# Designing a minibinder against a Dyella universal stress protein

The binder covers one face of a helix and the neighbouring strand on a universal stress protein from Dyella. This surface mixes hydrophobic side chains with polar and acidic ones.

Target sequence: MANRLLVLYDGSADTRRAVEEALELAAEVHASLFVLAIRLEEEAVSAVEVGERLTQDLVGFAHQGTPLGVDVDASYLDAPTPDLLQQILLAHGIDRIIMGRPEGGASRTNTLLLKALHDDCSIPITVVG

The starting design has 63 residues and meets the target mainly through its first and third helices.

Starting sequence: MKTYLEIFREMVERYKAAPTKAGKLRVLNESEREIRESDDPDKQARAILLNRIGEFTPELLRQ

Predicted starting complex, target first:
Amino acid sequence: MANRLLVLYDGSADTRRAVEEALELAAEVHASLFVLAIRLEEEAVSAVEVGERLTQDLVGFAHQGTPLGVDVDASYLDAPTPDLLQQILLAHGIDRIIMGRPEGGASRTNTLLLKALHDDCSIPITVVG
Amino acid sequence: MKTYLEIFREMVERYKAAPTKAGKLRVLNESEREIRESDDPDKQARAILLNRIGEFTPELLRQ
């Protein structure tokens, strides 16, 4: 059984739902959860303000884990490359990645994650939603 | 008594308002001290917020 799950969060409704479903799954299988917030490169929005909002959301997700008995670790990455993301996945001993199903069909966060996994990373993915 | 998240939000506003790198660094140092000295028992928020604040300094120095 997986010991540590990872889910990406970019502030969208799709990734918020994925985090919430990942919390429920982690509780069900007695795993810990790593929530990794990322800022996607966007021209219209201040990096500092996005980071502030996403970091506040991470605190909220950690609090949601407490009544479920889920140990939540959380970190923020500012506009990571696929290579940096892969390094983080490997360094944190992720056993399974939780990926949300996008409502609009396309997801820049899912694309980034799949690029990070393409080469030498065989971490299994569970799609929720 | 201020929560860790309140300290962080105020830090971000002060950071944005500070006109110089030296002023921004002072804001970061003061806010880290305020968190470390706080009586807020929320250990999860403390860890997340100290980690995030630590990322400000290298980003600032690259500018």
């Amino acid at each position: 059984m997986a010991n540590r799950l990872l889910v990406l969060y970019d502030g969208s409704a799709d990734t918020r739902r994925a985090v919430e479903e990942a919390l429920e799954l982690a509780a069900e299988v007695h795993a810990s959860l790593f929530v990794l917030a990322i800022r996607l490169e966007e021209e219209a929005v201040s990096a500092v303000e996005v980071g502030e909002r996403l970091t506040q959301d991470l605190v909220g997700f950690a609090h949601q884990g407490t009544p479920l008995g889920v140990d939540v670790d959380a970190s923020y990455l500012d506009a990571p490359t696929p290579d940096l993301l892969q390094q983080i996945l490997l360094a944190h001993g992720i056993d399974r990645i939780i990926m949300g199903r996008p409502e609009g069909g396309a997801s820049r966060t899912n694309t980034l994650l799949l690029k990070a996994l393409h080469d030498d990373c065989s971490i299994p993915i569970t799609v929720v939603g | 008594m201020k929560t860790y998240l309140e300290i962080f939000r105020e830090m971000v506003e002060r950071y944005k308002a500070a006109p110089t790198k030296a002023g921004k660094l002072r804001v970061l140092n003061e806010s880290e001290r305020e968190i470390r000295e706080s009586d807020d028992p929320d250990k999860q928020a403390r860890a997340i917020l100290l980690n995030r604040i630590g990322e400000f300094t290298p980003e600032l120095l690259r500018q």

All structures and binding effects here come from computed models of the complex, not from measurements. Each variant is built on, and compared with, the working design, meaning the best one so far. Mutations always refer to the binder.

## The first helix

What does L5N do to affinity? Predicted affinity falls sharply. Binder L5 rests against target Q56, and with asparagine there the complex cannot be modelled reliably. A short polar side chain probably cannot replace leucine's nonpolar surface.

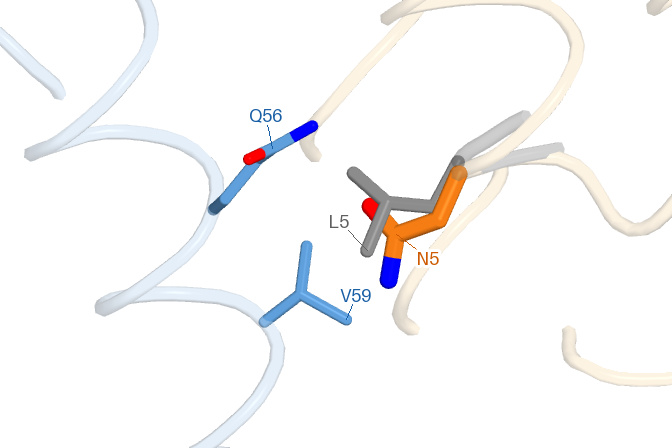
L5N is shown with the old side chain in gray, the new one in orange, and target Q56 and V59 in blue. The close-ups each come from a single predicted structure, whose polar contacts are dashed; only those that persist from model to model count as bonds in the text.

Does L5M affect binding? It doesn't appear to in the prediction, so leucine stays. Methionine also lies against target Q56, while binder Q44 gains a hydrogen bond to the backbone of target A62. Position 5 seems to need nonpolar bulk more than one exact shape.

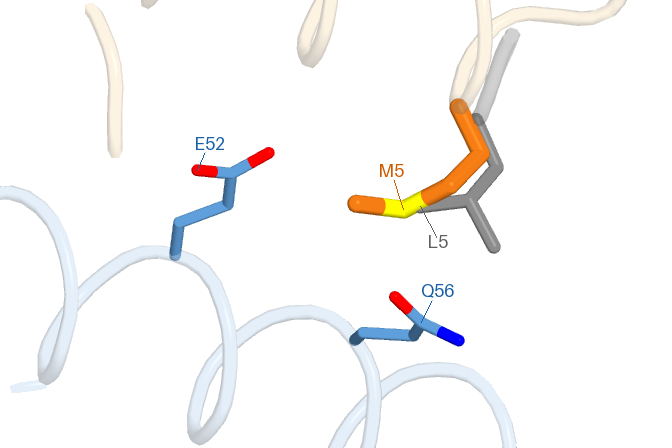
L5M is shown with target E52 and Q56.

## The third helix and the loop before it

True or false: does E55K weaken binding? False, the modelled binder becomes stronger, and E55K is carried forward. Glutamate only grazes target Y76, whereas lysine hydrogen-bonds to target S75 and the Y76 backbone. These links to the strand plausibly explain the gain.

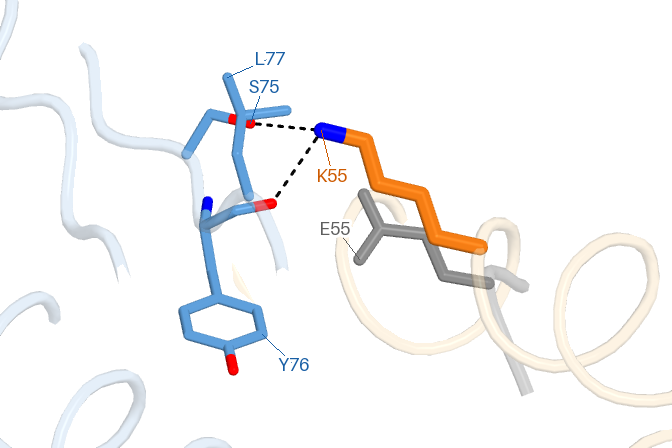
E55K is shown with target S75, Y76 and L77.

Up, down or flat: where does D42T send binding? Far down, by prediction. In the binder's loop, D42 touches target H63 and hydrogen-bonds to it, while the threonine variant finds no dependable placement. The carboxylate may suit histidine in a way a hydroxyl cannot match.

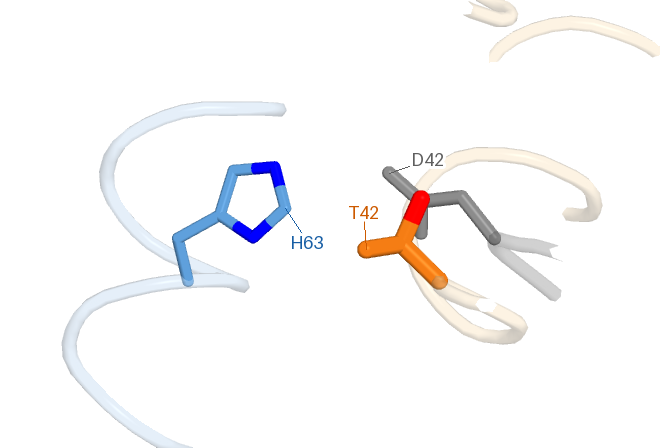
D42T is shown with target H63.

How does R52A change affinity? Computed affinity decreases. Binder R52 lies against target T55 and Y76, but alanine reaches only T55. Contacts shift elsewhere too: binder Y15 meets target V48, for example, while binder K16 loses its salt bridge to target E49. The gains apparently fail to cover the losses.

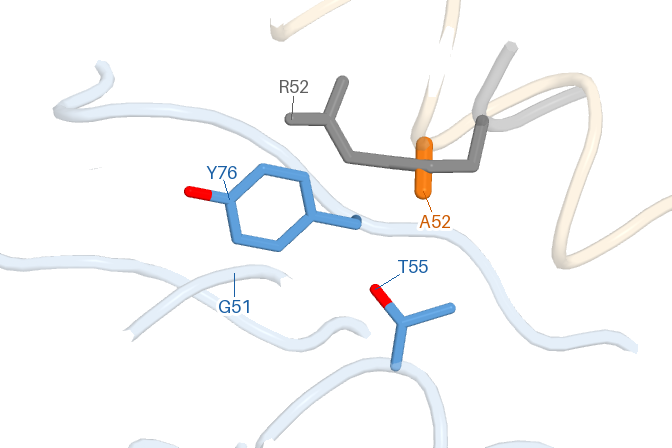
R52A is shown with target G51, T55 and Y76.

## Across the target's helix and strand

Does F8K affect binding? It seems to: predicted binding weakens greatly. The ring of binder F8 covers target E52 and T55, and with lysine no convincing complex emerges. Although lysine could in principle pair with that glutamate, a broad nonpolar face appears to matter more.

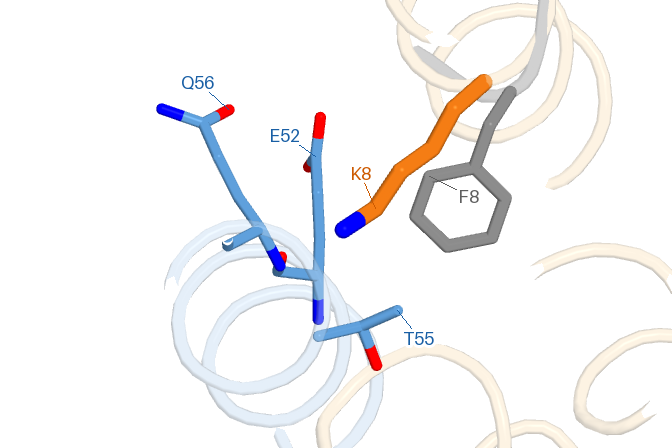
F8K is laid onto the earlier design's pose beside target E52, T55 and Q56.

Is it true that K55Q makes a weaker binder? No, it is predicted to make a stronger one, which becomes the working design. Glutamine keeps the hydrogen bond to the target's Y76 backbone and loses the one to S75. A neutral amide suits an exposed backbone, but the contacts alone don't explain the gain.

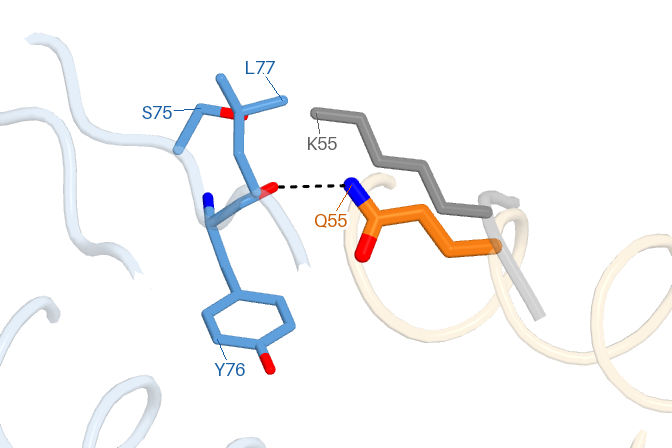
K55Q is shown with target S75, Y76 and L77.

Do L5S, Q44M, L49M and Q55K together move binding up, down or not at all? Steeply down in the model, with no trustworthy pose. Beforehand, binder L5 meets target Q56, Q44 meets target A62 and T66, L49 meets target V59, and Q55 bonds to the target's Y76 backbone. L5S resembles the unfavourable L5N, but no single mutation can be blamed.

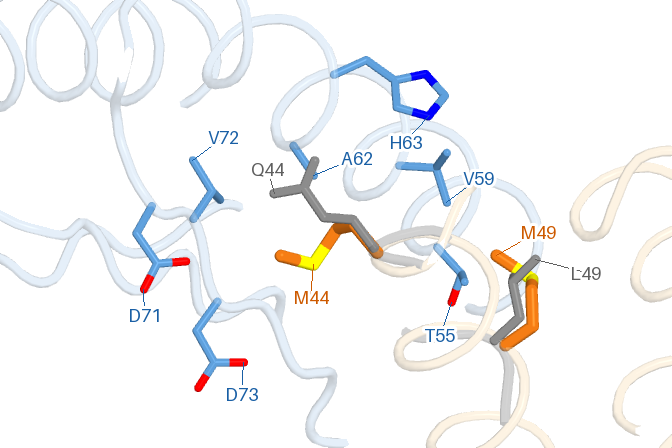
Q44M and L49M are shown with target residues including V59, A62 and V72.

What does R52A do to affinity now that the binder carries Q55? Predicted affinity again decreases. Alanine keeps target T55 but gives up Y76, and the salt bridge from binder K16 to target E49 again disappears. New contacts from binder V12 and Y15 to target V48 seem insufficient to compensate.

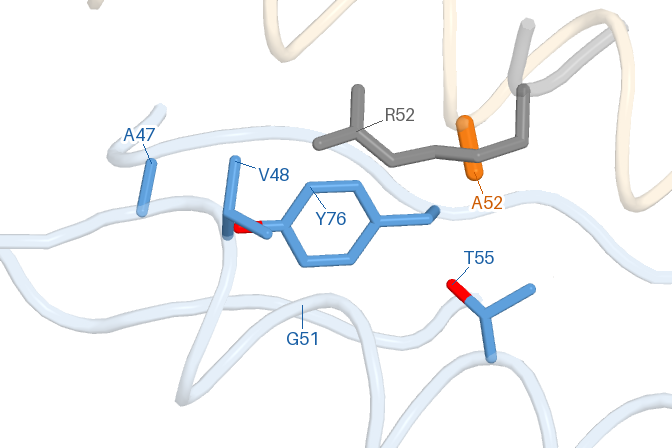
R52A is shown with target V48, G51, T55 and Y76.

## Around the middle of the target helix

Does I48Y alter binding? It seems to: modelled binding weakens severely, and the binder has no reliable placement. Binder I48 nestles among target L58, V59 and A74, between helix and strand. Tyrosine is probably too large for this hydrophobic recess.

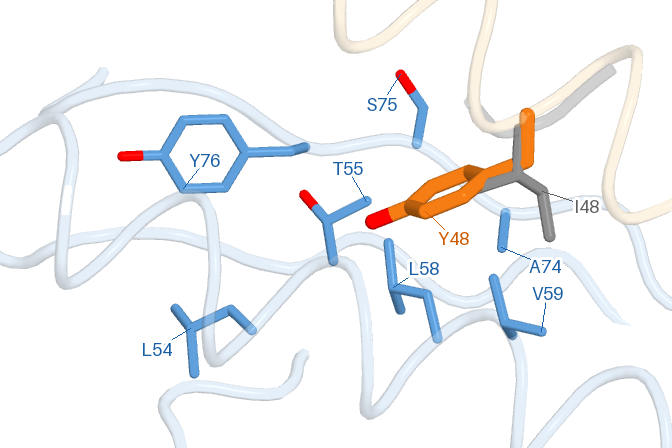
I48Y is laid onto the earlier design's pose among target residues including L58, V59 and A74.

True or false: do K16V, I48M, L49Q and F56V together weaken binding? True, it is predicted to be far weaker, with no credible complex. The original binder residues supply a salt bridge to target E49 and nonpolar contacts with target V48, L58, V59 and A74. The mutations' separate effects cannot be untangled.

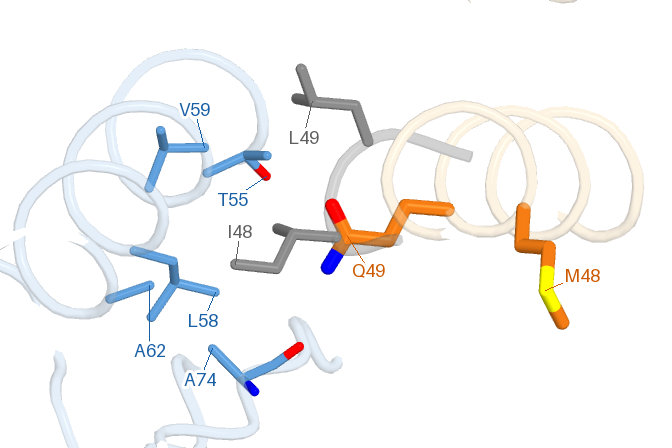
L49Q and I48M are laid onto the earlier design's pose near target T55, L58, V59 and A74.

Up, down or flat: what does L49I do to binding? Up, by prediction, and the mutation is kept. Both side chains touch target V59, so the contacts offer no clear reason. Isoleucine branches closer to the backbone, which may give a better fit.

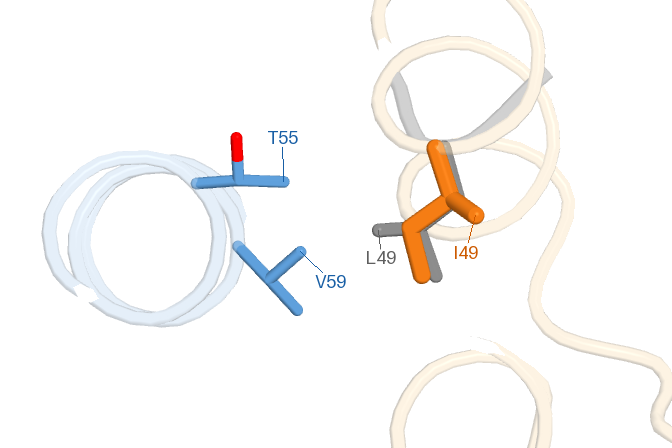
L49I is shown with target T55 and V59.

How does R52A affect affinity with binder I49 in place? There is no discernible predicted effect, and arginine stays. This time alanine retains both target T55 and Y76, which may explain the absent penalty. Binder V12 and Y15 gain contact with target V48, while binder Q55 loses its bond to the target's Y76 backbone.

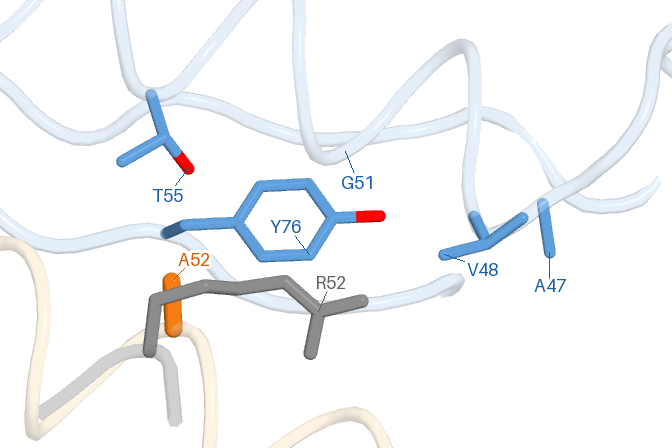
R52A is shown with target A47, V48, T55 and Y76.

Does combining L5K, F8V, V12T and D42E affect binding? It seems to: computed binding weakens drastically, leaving no dependable pose. The mutations shrink or add polarity to side chains covering target E52, T55 and Q56, and lengthen the partner of target H63. Any of them could contribute.

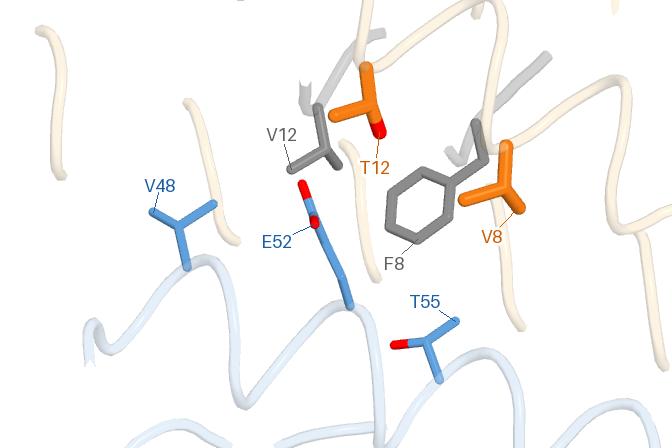
F8V and V12T are shown with target V48, E52 and T55.

Is it true that R9M, I49V, R52A and E59H together weaken binding? No, predicted binding strengthens, and all four enter the working design. Binder E59 sits near the like-charged target D78, whereas histidine hydrogen-bonds to D78 and touches target A47. Relieving that repulsion is a plausible benefit, though no variant isolates it.

Binder M9, like the arginine before it, only brushes target E52 and Q56. Binder V49 leaves target V59 and skims T55, while binder A52 keeps target T55 but loses Y76. Elsewhere, binder V12 and Y15 reach target V48, Q44 bonds to the target's V72 backbone, and Q55 loses its bond to target Y76.

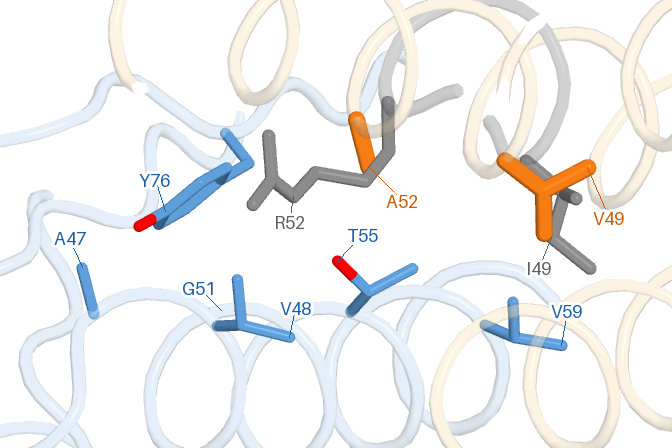
R52A and I49V are shown with target V48, T55, V59 and Y76.

Is binding up, down or flat with V49L? Down in the model, so valine stays. Leucine restores contact with target V59 where valine only skims target T55, so an added contact need not help. As with L49I, branching near the backbone seems preferred.

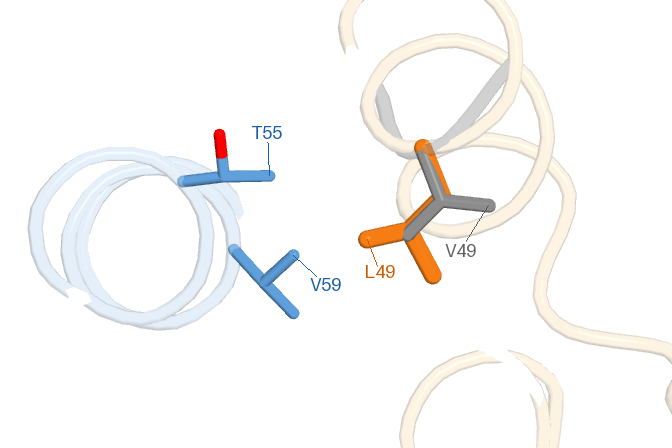
V49L is shown with target T55 and V59.

## The periphery and centre of the binding face

What effect does M1H have on affinity? None is discernible in the prediction, and methionine stays. Neither residue holds a lasting contact with the target from the binder's N-terminus. Binder M9 settles against target Q56 without evident benefit.

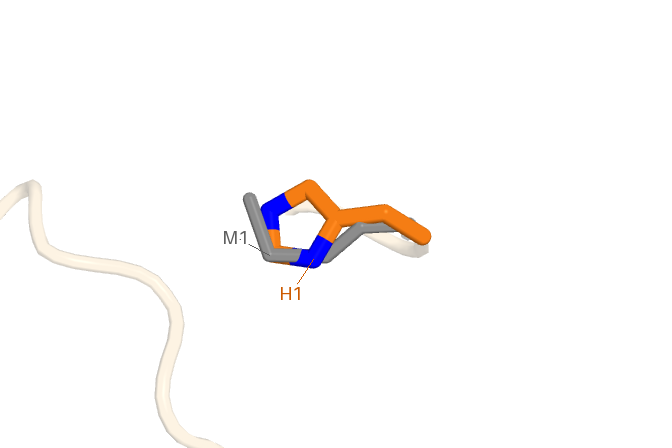
M1H is shown with no target residue close enough to draw.

Does A45L affect binding? It seems to: predicted binding weakens greatly. Both residues touch target V59, but binder L5 loses target Q56 as binder M9 gains it. The larger side chain may act as a wedge that shifts the binder.

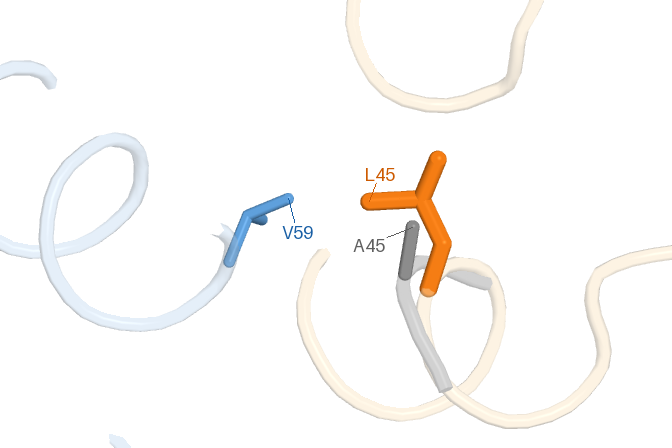
A45L is shown with target V59.

True or false: does P58K make a weaker binder? False, it is predicted to be stronger, and P58K is kept. Neither residue makes a persistent target contact, so contacts don't explain the result. Replacing proline might change the end of the third helix favourably.

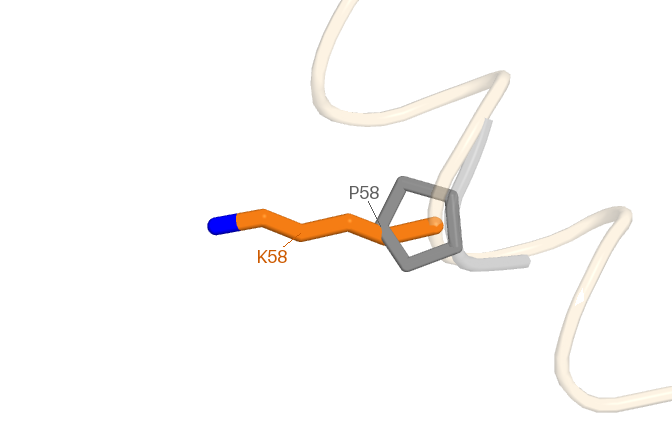
P58K is shown with no target residue close enough to draw.

## The whole interface

The best design overall carries R9M, L49V, R52A, E55Q, P58K and E59H. It is predicted to bind far better than the starting design, with a confidently modelled interface.

Final sequence: MKTYLEIFMEMVERYKAAPTKAGKLRVLNESEREIRESDDPDKQARAIVLNAIGQFTKHLLRQ

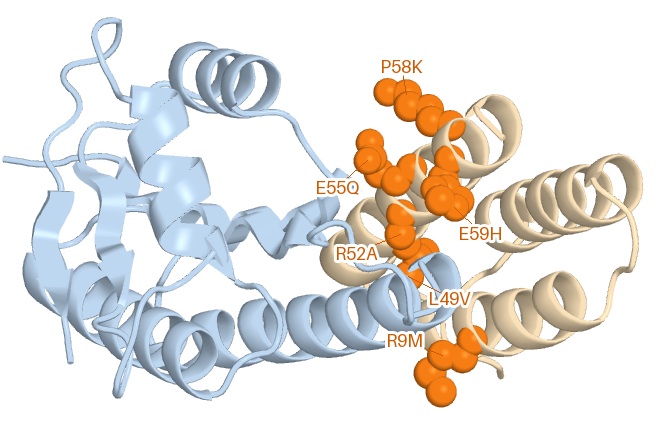
The final complex is shown with the target in pale blue, the binder in pale orange, and side chains that differ from the start as orange spheres.

The predictions favor nonpolar cover over the target helix: leucine or methionine at binder position 5 against target Q56, phenylalanine at 8 over target E52 and T55, and isoleucine at 48 among target L58, V59 and A74. Nearby, they favor a small alanine at binder position 45 and isoleucine or valine at 49. Binder V12, Y15 and F56 gather around target V48, though none is tested alone.

Around this core, the models favor polar partners. Binder D42 pairs with target H63. Glutamine does best of the residues tried at binder position 55, and in the final model it lies against target Y76 and L77 and bonds to the D78 backbone. Binder H59 also bonds to target D78, although its support comes from a combined variant. Alanine at binder position 52 is tolerated only in designs where leucine 49 has been replaced.

The predictions argue against a short polar residue at binder position 5, lysine at 8, threonine at 42, added bulk at 45 or 48 and proline at 58. They also suggest keeping acidic side chains away from the target strand near D78.